Client: How does a small protein grip a site that combines a strand's polar backbone with greasy side chains? My target is a UspA domain-containing protein from Streptosporangiales.

Target sequence: MTILFAFDGSEDARTAIEHAARSLKQEPAVVLSVWEPLLTQMTWAPLATPVPATDPAAEKFEEESEAEQLSRQGADLLRRSGWAEVTARAERNNGPIWATIVDVAEELDASLIVIGSRGLAGARSVLVGSVSDRVLHHAHRPTLVVPPPKKD

Starting 65-residue minibinder: PPTEGYPLYAIIEKISDDYYGFYIYNSKTNKFLMAKYVKTKIKREAIRTTLRAFGDGIYVIDPNQ

Backbone model:
Amino acid sequence: MTILFAFDGSEDARTAIEHAARSLKQEPAVVLSVWEPLLTQMTWAPLATPVPATDPAAEKFEEESEAEQLSRQGADLLRRSGWAEVTARAERNNGPIWATIVDVAEELDASLIVIGSRGLAGARSVLVGSVSDRVLHHAHRPTLVVPPPKKD
Amino acid sequence: PPTEGYPLYAIIEKISDDYYGFYIYNSKTNKFLMAKYVKTKIKREAIRTTLRAFGDGIYVIDPNQ
């Protein structure tokens, strides 16, 4: 069916794609990058930190273009690892990031969600970031969590 | 050893009433690589979907058989 890769351009996300690509049986893949307008990202804009004005003549948000570029980077990582059927996708976030990932996974009827982890890897424990923890609890789909590589 | 000939092995663990975890290692180096989580109450289903996801490349160890 379809494997959904969450990709934000971080080293964790790059590691997740690289490890999964070497290990998983190939299926059609979607690389998802989530974006939102800058104004909705600011919840604590103090009076001393002005919000940059969005150019009203622009045809699309800068954040959307950046997410499109990120998703293509993730898709290229998969293709360089020999994956043939890969789609890059940018999705606007209107709530918490994990909910957008879950909603896209449901839309695609994804058989697996692949996401990076932030934190220390252990033999029997993986420190799971808040996004991956929420996805695990809400997606009702198998989820592959890939920790960052160890230094050394 | 039963992991001979497999690039990966996983140790299955029951995490809760409706979750299984698979902790996945490189068979040659024994280095931890990744974890897979499956929401199900049925161990055999969790194993089957994991074997399918990795093809013939993974051997599953159940320390609490």

Consultant: The binder's third strand hydrogen-bonds to the backbone of target Thr143 and Val145, with side chains packing around it. Every structure and binding effect here, however plausible, is computed rather than measured. We compare each step with the working design, the best so far.

Client: Is the A53L variant a weaker or stronger partner?

Consultant: Weaker, the prediction says. Binder Ala53, in the helix, makes a backbone hydrogen bond with target Lys25. With leucine there is no reliable pose, so the cause is unclear.

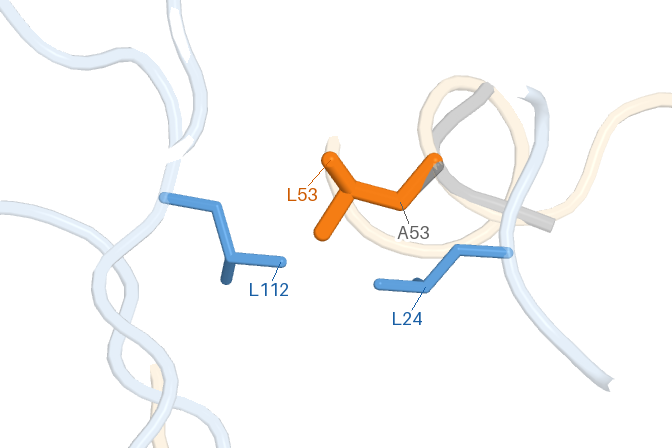
A53L beside target Leu24 and Leu112, with the old side chain gray, the new orange and target residues blue. The close-ups each come from a single predicted structure, whose polar contacts are dashed; the text counts only contacts that most of the models share.

Client: Does A35L with R52M make it bind better?

Consultant: No, predicted binding falls. Binder Ala35 pairs with the backbone of target Val145, while the helix's Arg52 grazes target Lys25. The variant cannot be placed confidently. Leucine may crowd the paired strands, but neither change is isolated.

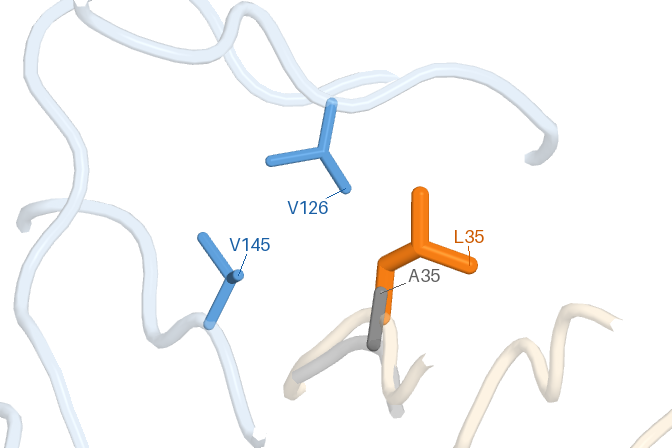
A35L overlaid on the earlier pose, with target Val126 and Val145.

Client: Does Y23F with K31E enhance affinity?

Consultant: Yes, predicted affinity is enhanced, and both changes carry forward. Binder Tyr23, on the second strand, only brushes target Ala123 and Arg124, whereas phenylalanine packs against Val126. Binder loop position 31 goes from no steady contact to grazing target Lys150. Shedding a hydroxyl may suit the greasy valine, though either change could be responsible.

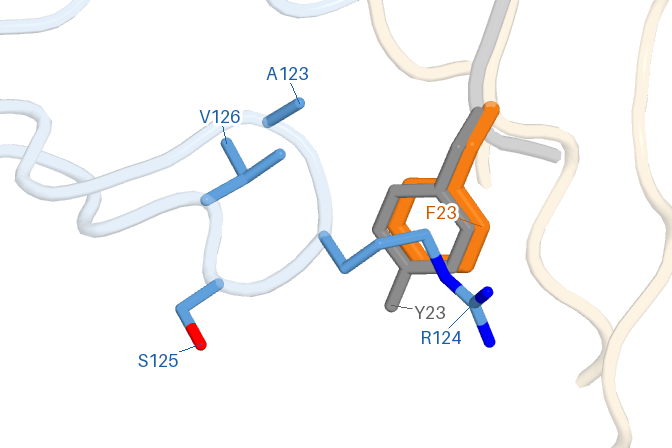
Y23F with target Ala123, Arg124, Ser125 and Val126.

Client: Is E13P weaker or stronger?

Consultant: Far weaker, as modelled. Binder Glu13, on the first strand, forms a salt bridge with target Arg124. Proline gives no dependable pose, perhaps because it removes both the charge and a backbone hydrogen-bond donor.

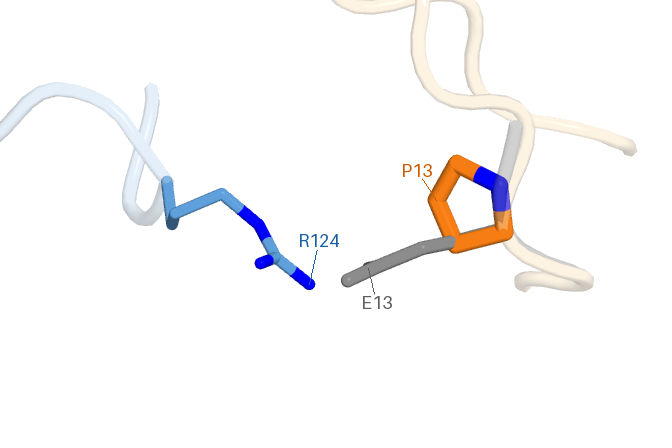
E13P overlaid on the earlier pose, with target Arg124.

Client: Does R52Y improve binding?

Consultant: No, predicted binding stays about the same, so arginine remains. Binder Arg52 rests against target Met1; tyrosine instead lies against target Lys25 and hydrogen-bonds to it and Glu27. Binder Tyr37 also reaches target Val126, yet these new contacts bring no net gain.

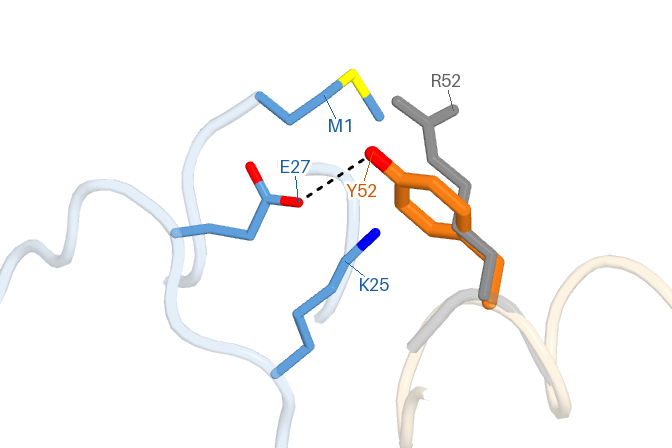
R52Y with target Met1, Lys25 and Glu27.

Client: Does F54Y raise affinity over the working design?

Consultant: No, computed affinity is greatly diminished. Phe54, on the binder's helix, nestles against target Ser23, Leu24 and Leu144. Tyrosine yields no trustworthy pose, suggesting that a hydroxyl is costly to bury between those leucines.

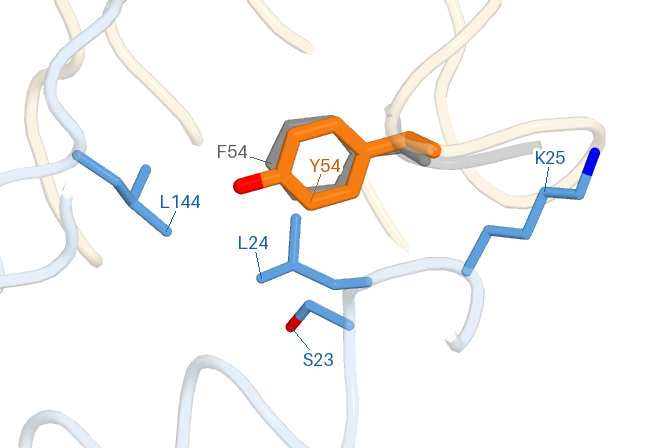
F54Y overlaid on the earlier pose, with target Ser23, Leu24 and Leu144.

Client: Is Y25D with R52A a weaker or stronger partner?

Consultant: Much weaker, by prediction, with no settled pose. Binder Tyr25, on the second strand, covers target Ala123, and binder Arg52 meets target Met1. Shorter side chains could forfeit either contact.

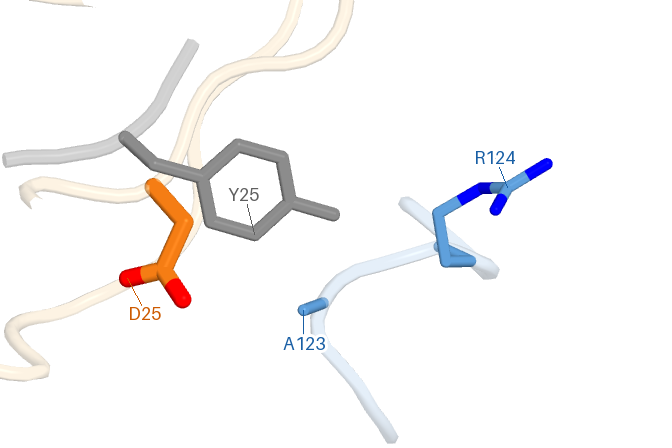
Y25D overlaid on the earlier pose, with target Ala123 and Arg124.

Client: Does K36R make it bind better?

Consultant: No, it is expected to bind worse. Binder Lys36, on the third strand, lies against target Leu112 and Leu144; arginine meets Pro142 instead. Its broad charged tip may fit this nonpolar patch less well.

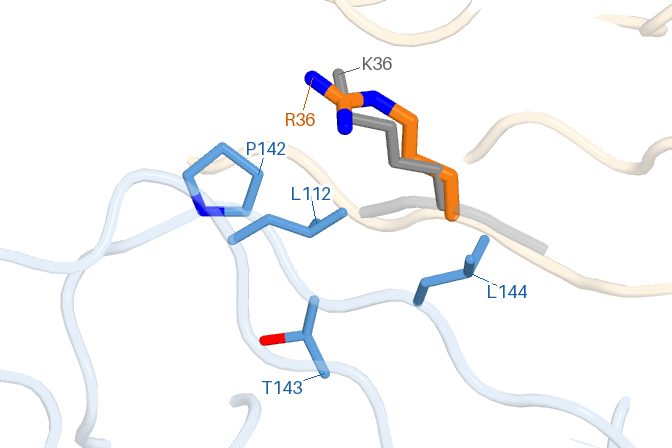
K36R with target Leu112, Pro142 and Leu144.

Client: Does F32W with K39T enhance affinity?

Consultant: No, modelled affinity drops sharply, and the pose is uncertain. Binder loop residue Phe32 contacts target Ala123, Val126 and Pro147, while third-strand Lys39 leans on and hydrogen-bonds to target His140. Tryptophan may be too bulky, threonine too short, or both.

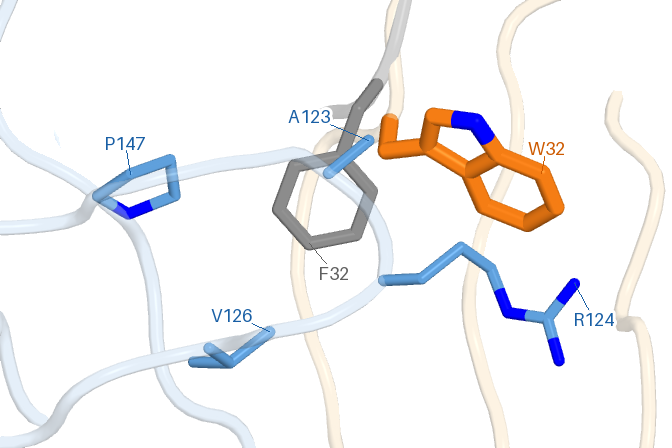
F32W overlaid on the earlier pose, with target Ala123, Val126 and Pro147.

Client: Is K36L weaker or stronger?

Consultant: Far stronger, the prediction says, and it joins the working design. Where lysine meets target Leu112 and Leu144, leucine covers Pro142, Thr143 and Leu144. Binder Thr49 also replaces binder Val38 against that proline. Leucine probably fills this patch without the cost of burying a charge.

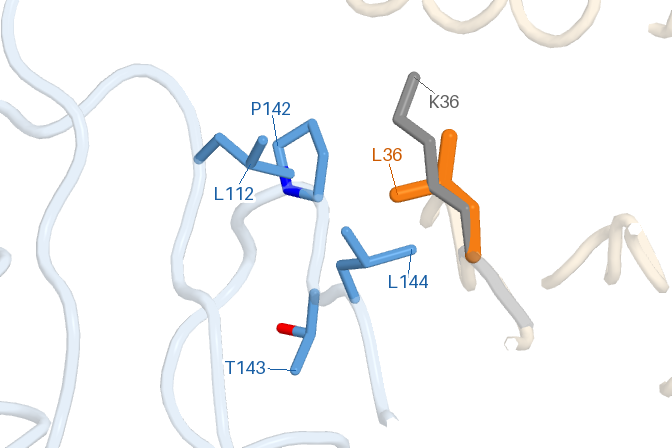
K36L with target Leu112, Pro142, Thr143 and Leu144.

Client: Does L36G with A53K improve binding?

Consultant: No, predicted binding is far worse. Glycine gives up nearly all of leucine's packing, and binder Lys39 loses its hydrogen bond to target His140. Binder Lys53 adds a salt bridge to target Glu27 and a hydrogen bond to Ser111, apparently too little to compensate.

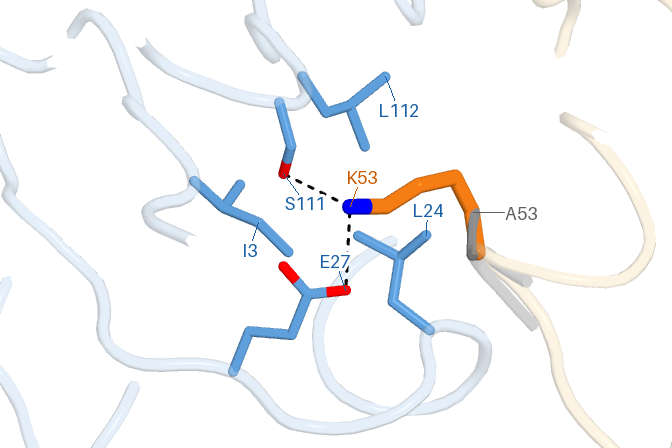
A53K with target Glu27, Ser111 and Leu112.

Client: Does L36V with A53T show enhanced affinity?

Consultant: No, computed affinity is much diminished. Of leucine's target partners, the shorter valine keeps only Leu144, a possible cause. Threonine reaches target Leu112 and binder Leu33 gains a backbone hydrogen bond to target His19, without rescuing the pair.

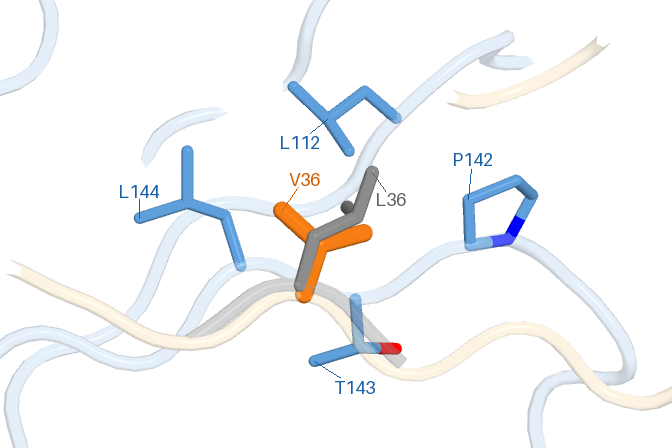
L36V with target Pro142, Thr143 and Leu144.

Client: Is Y37D with A53D weaker or stronger?

Consultant: Far weaker, as modelled. Binder Tyr37, on the third strand, covers target Leu136 and Val145; aspartate keeps the backbone pairing but loses Val145. Binder Asp53 meets target Leu112, so both charges sit beside leucines, probably unfavorably. Binder Tyr19 and Lys39 also lose their hydrogen bonds to the target.

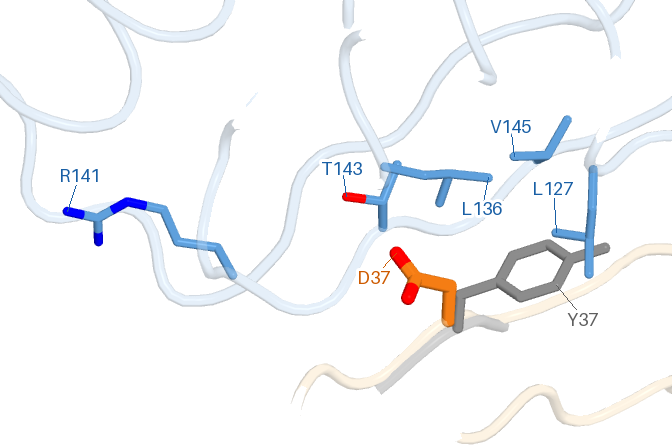
Y37D with target Leu136, Thr143 and Val145.

Client: Does L36K with G55W make it bind better?

Consultant: No, expected binding falls steeply, with no reliable pose. Lysine undoes the favorable leucine. Binder loop residue Gly55 only skims target Lys25, and tryptophan's own effect there cannot be separated.

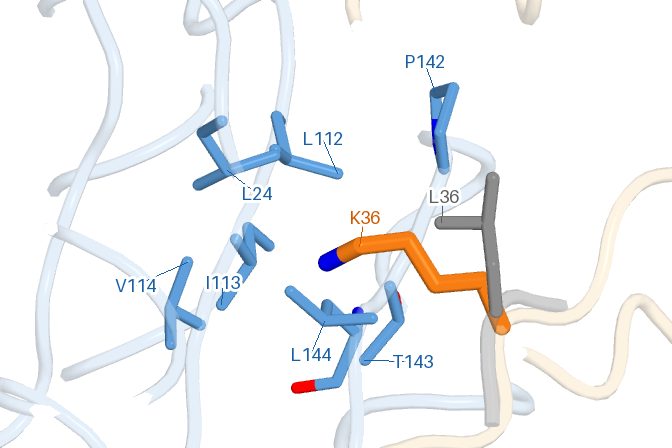
L36K overlaid on the earlier pose, with target Leu112, Pro142 and Leu144.

Client: Does Y37N with A53W enhance affinity?

Consultant: No, predicted affinity is diminished. Tryptophan spreads over target Met1, Ile3, Ser111 and Leu112, while asparagine trades target Val145 for Leu127. But binder Leu36 loses target Pro142 and Thr143, and binder Tyr19 loses its hydrogen bond. The new packing may displace better contacts.

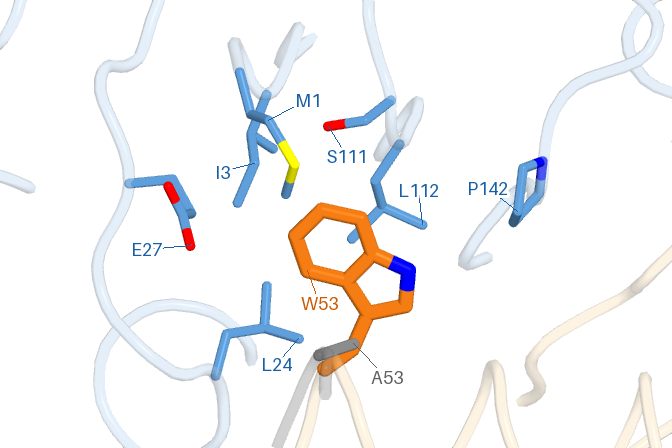
A53W with target Met1, Ile3, Ser111 and Leu112.

Client: Is L33H with L36Y a weaker or stronger partner?

Consultant: Much weaker, by prediction. On the binder's third strand, histidine settles against target His19, which Leu33 only brushes. Tyrosine gains target Leu112 but loses Thr143. These contacts hardly explain so large a drop, though burying polar groups might.

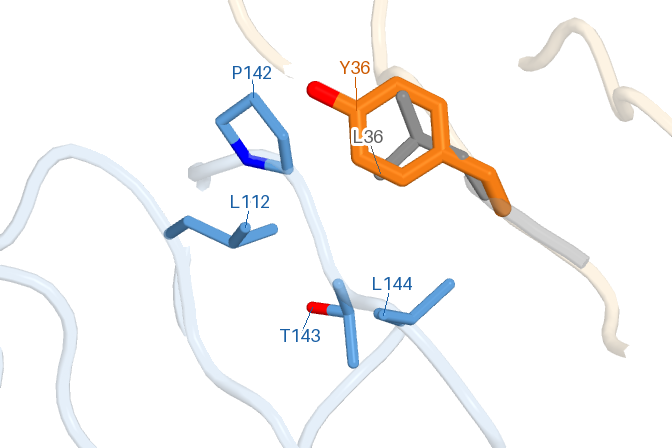
L36Y with target Leu112, Pro142, Thr143 and Leu144.

Client: Does Y19R with L36F improve binding?

Consultant: No, modelled binding is about the same, so neither is kept. On the binder's second strand, arginine preserves tyrosine's hydrogen bond to the backbone of target Leu136. Phenylalanine retains leucine's partners and adds target Leu112, while binder Glu13 gains a salt bridge to target Arg124. A nonpolar ring seems tolerable, at least in this pairing.

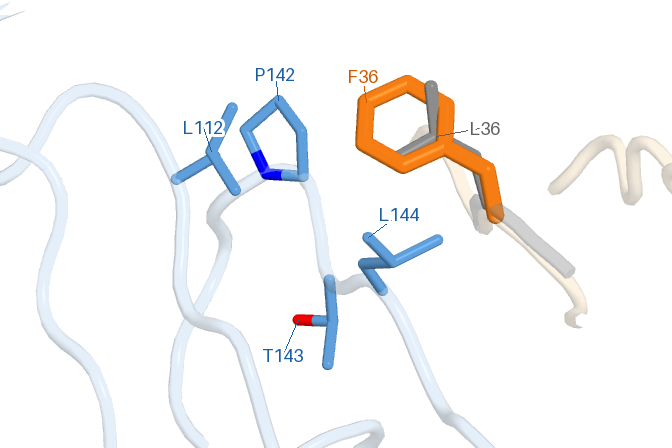
L36F with target Leu112, Pro142, Thr143 and Leu144.

Client: Does Y19M with L33M show enhanced affinity?

Consultant: Yes, computed affinity is enhanced, and both are kept. Binder Met19 packs against target Leu136 instead of hydrogen-bonding to it, and binder Met33 firms up a glancing contact with target His19. Binder Lys39 moves its hydrogen bond from target His140 to the backbone of His137. Flexible methionines may mold to these surfaces, but neither earns the credit alone.

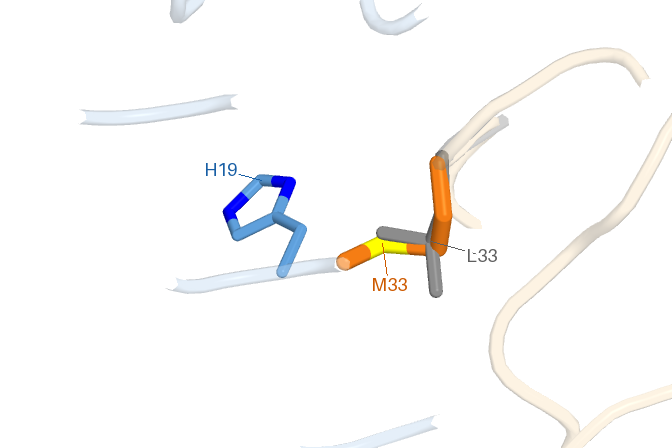
L33M with target His19.

Client: Which design comes out best?

Consultant: That one, carrying Y19M, Y23F, K31E, L33M and K36L. It is predicted to bind far better than the start, with a confidently modelled interface.

Its sequence: PPTEGYPLYAIIEKISDDMYGFFIYNSKTNEFMMALYVKTKIKREAIRTTLRAFGDGIYVIDPNQ

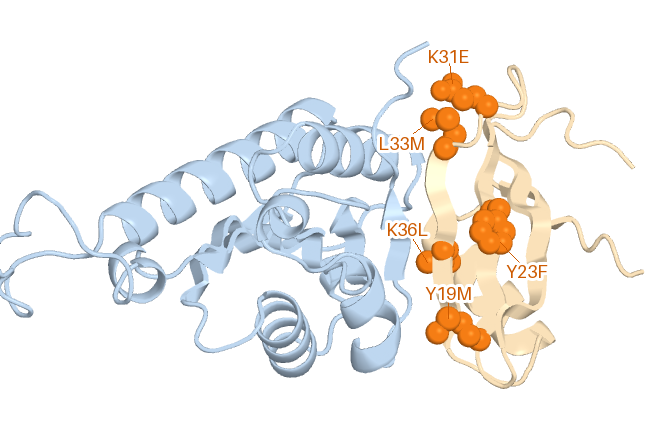
The final complex, target pale blue and binder pale orange, with side chains that differ from the start as orange spheres.

Client: So what does this target want?

Consultant: The predictions favor a binder strand paired with target Thr143 and Val145 through Tyr37 and Ala35, surrounded by nonpolar packing. The clearest preferences are leucine at binder position 36, over target Pro142 and Leu144, and phenylalanine at 54, beside target Leu24. Binder Met34 and Phe32 cover target Val146 and Pro147, and binder Lys39 supplies a hydrogen bond. The binder's Met19 with Met33, and Phe23 with Glu31, are favored as pairs.

On the binder, the predictions argue against positive charge at 36, a hydroxyl on the ring at 54, proline at 13 and leucine at 53. Less certainly, since these changes come paired, they disfavor small residues or tyrosine at 36, small polar residues at 37, and the other replacements for Ala53, even those that add contacts.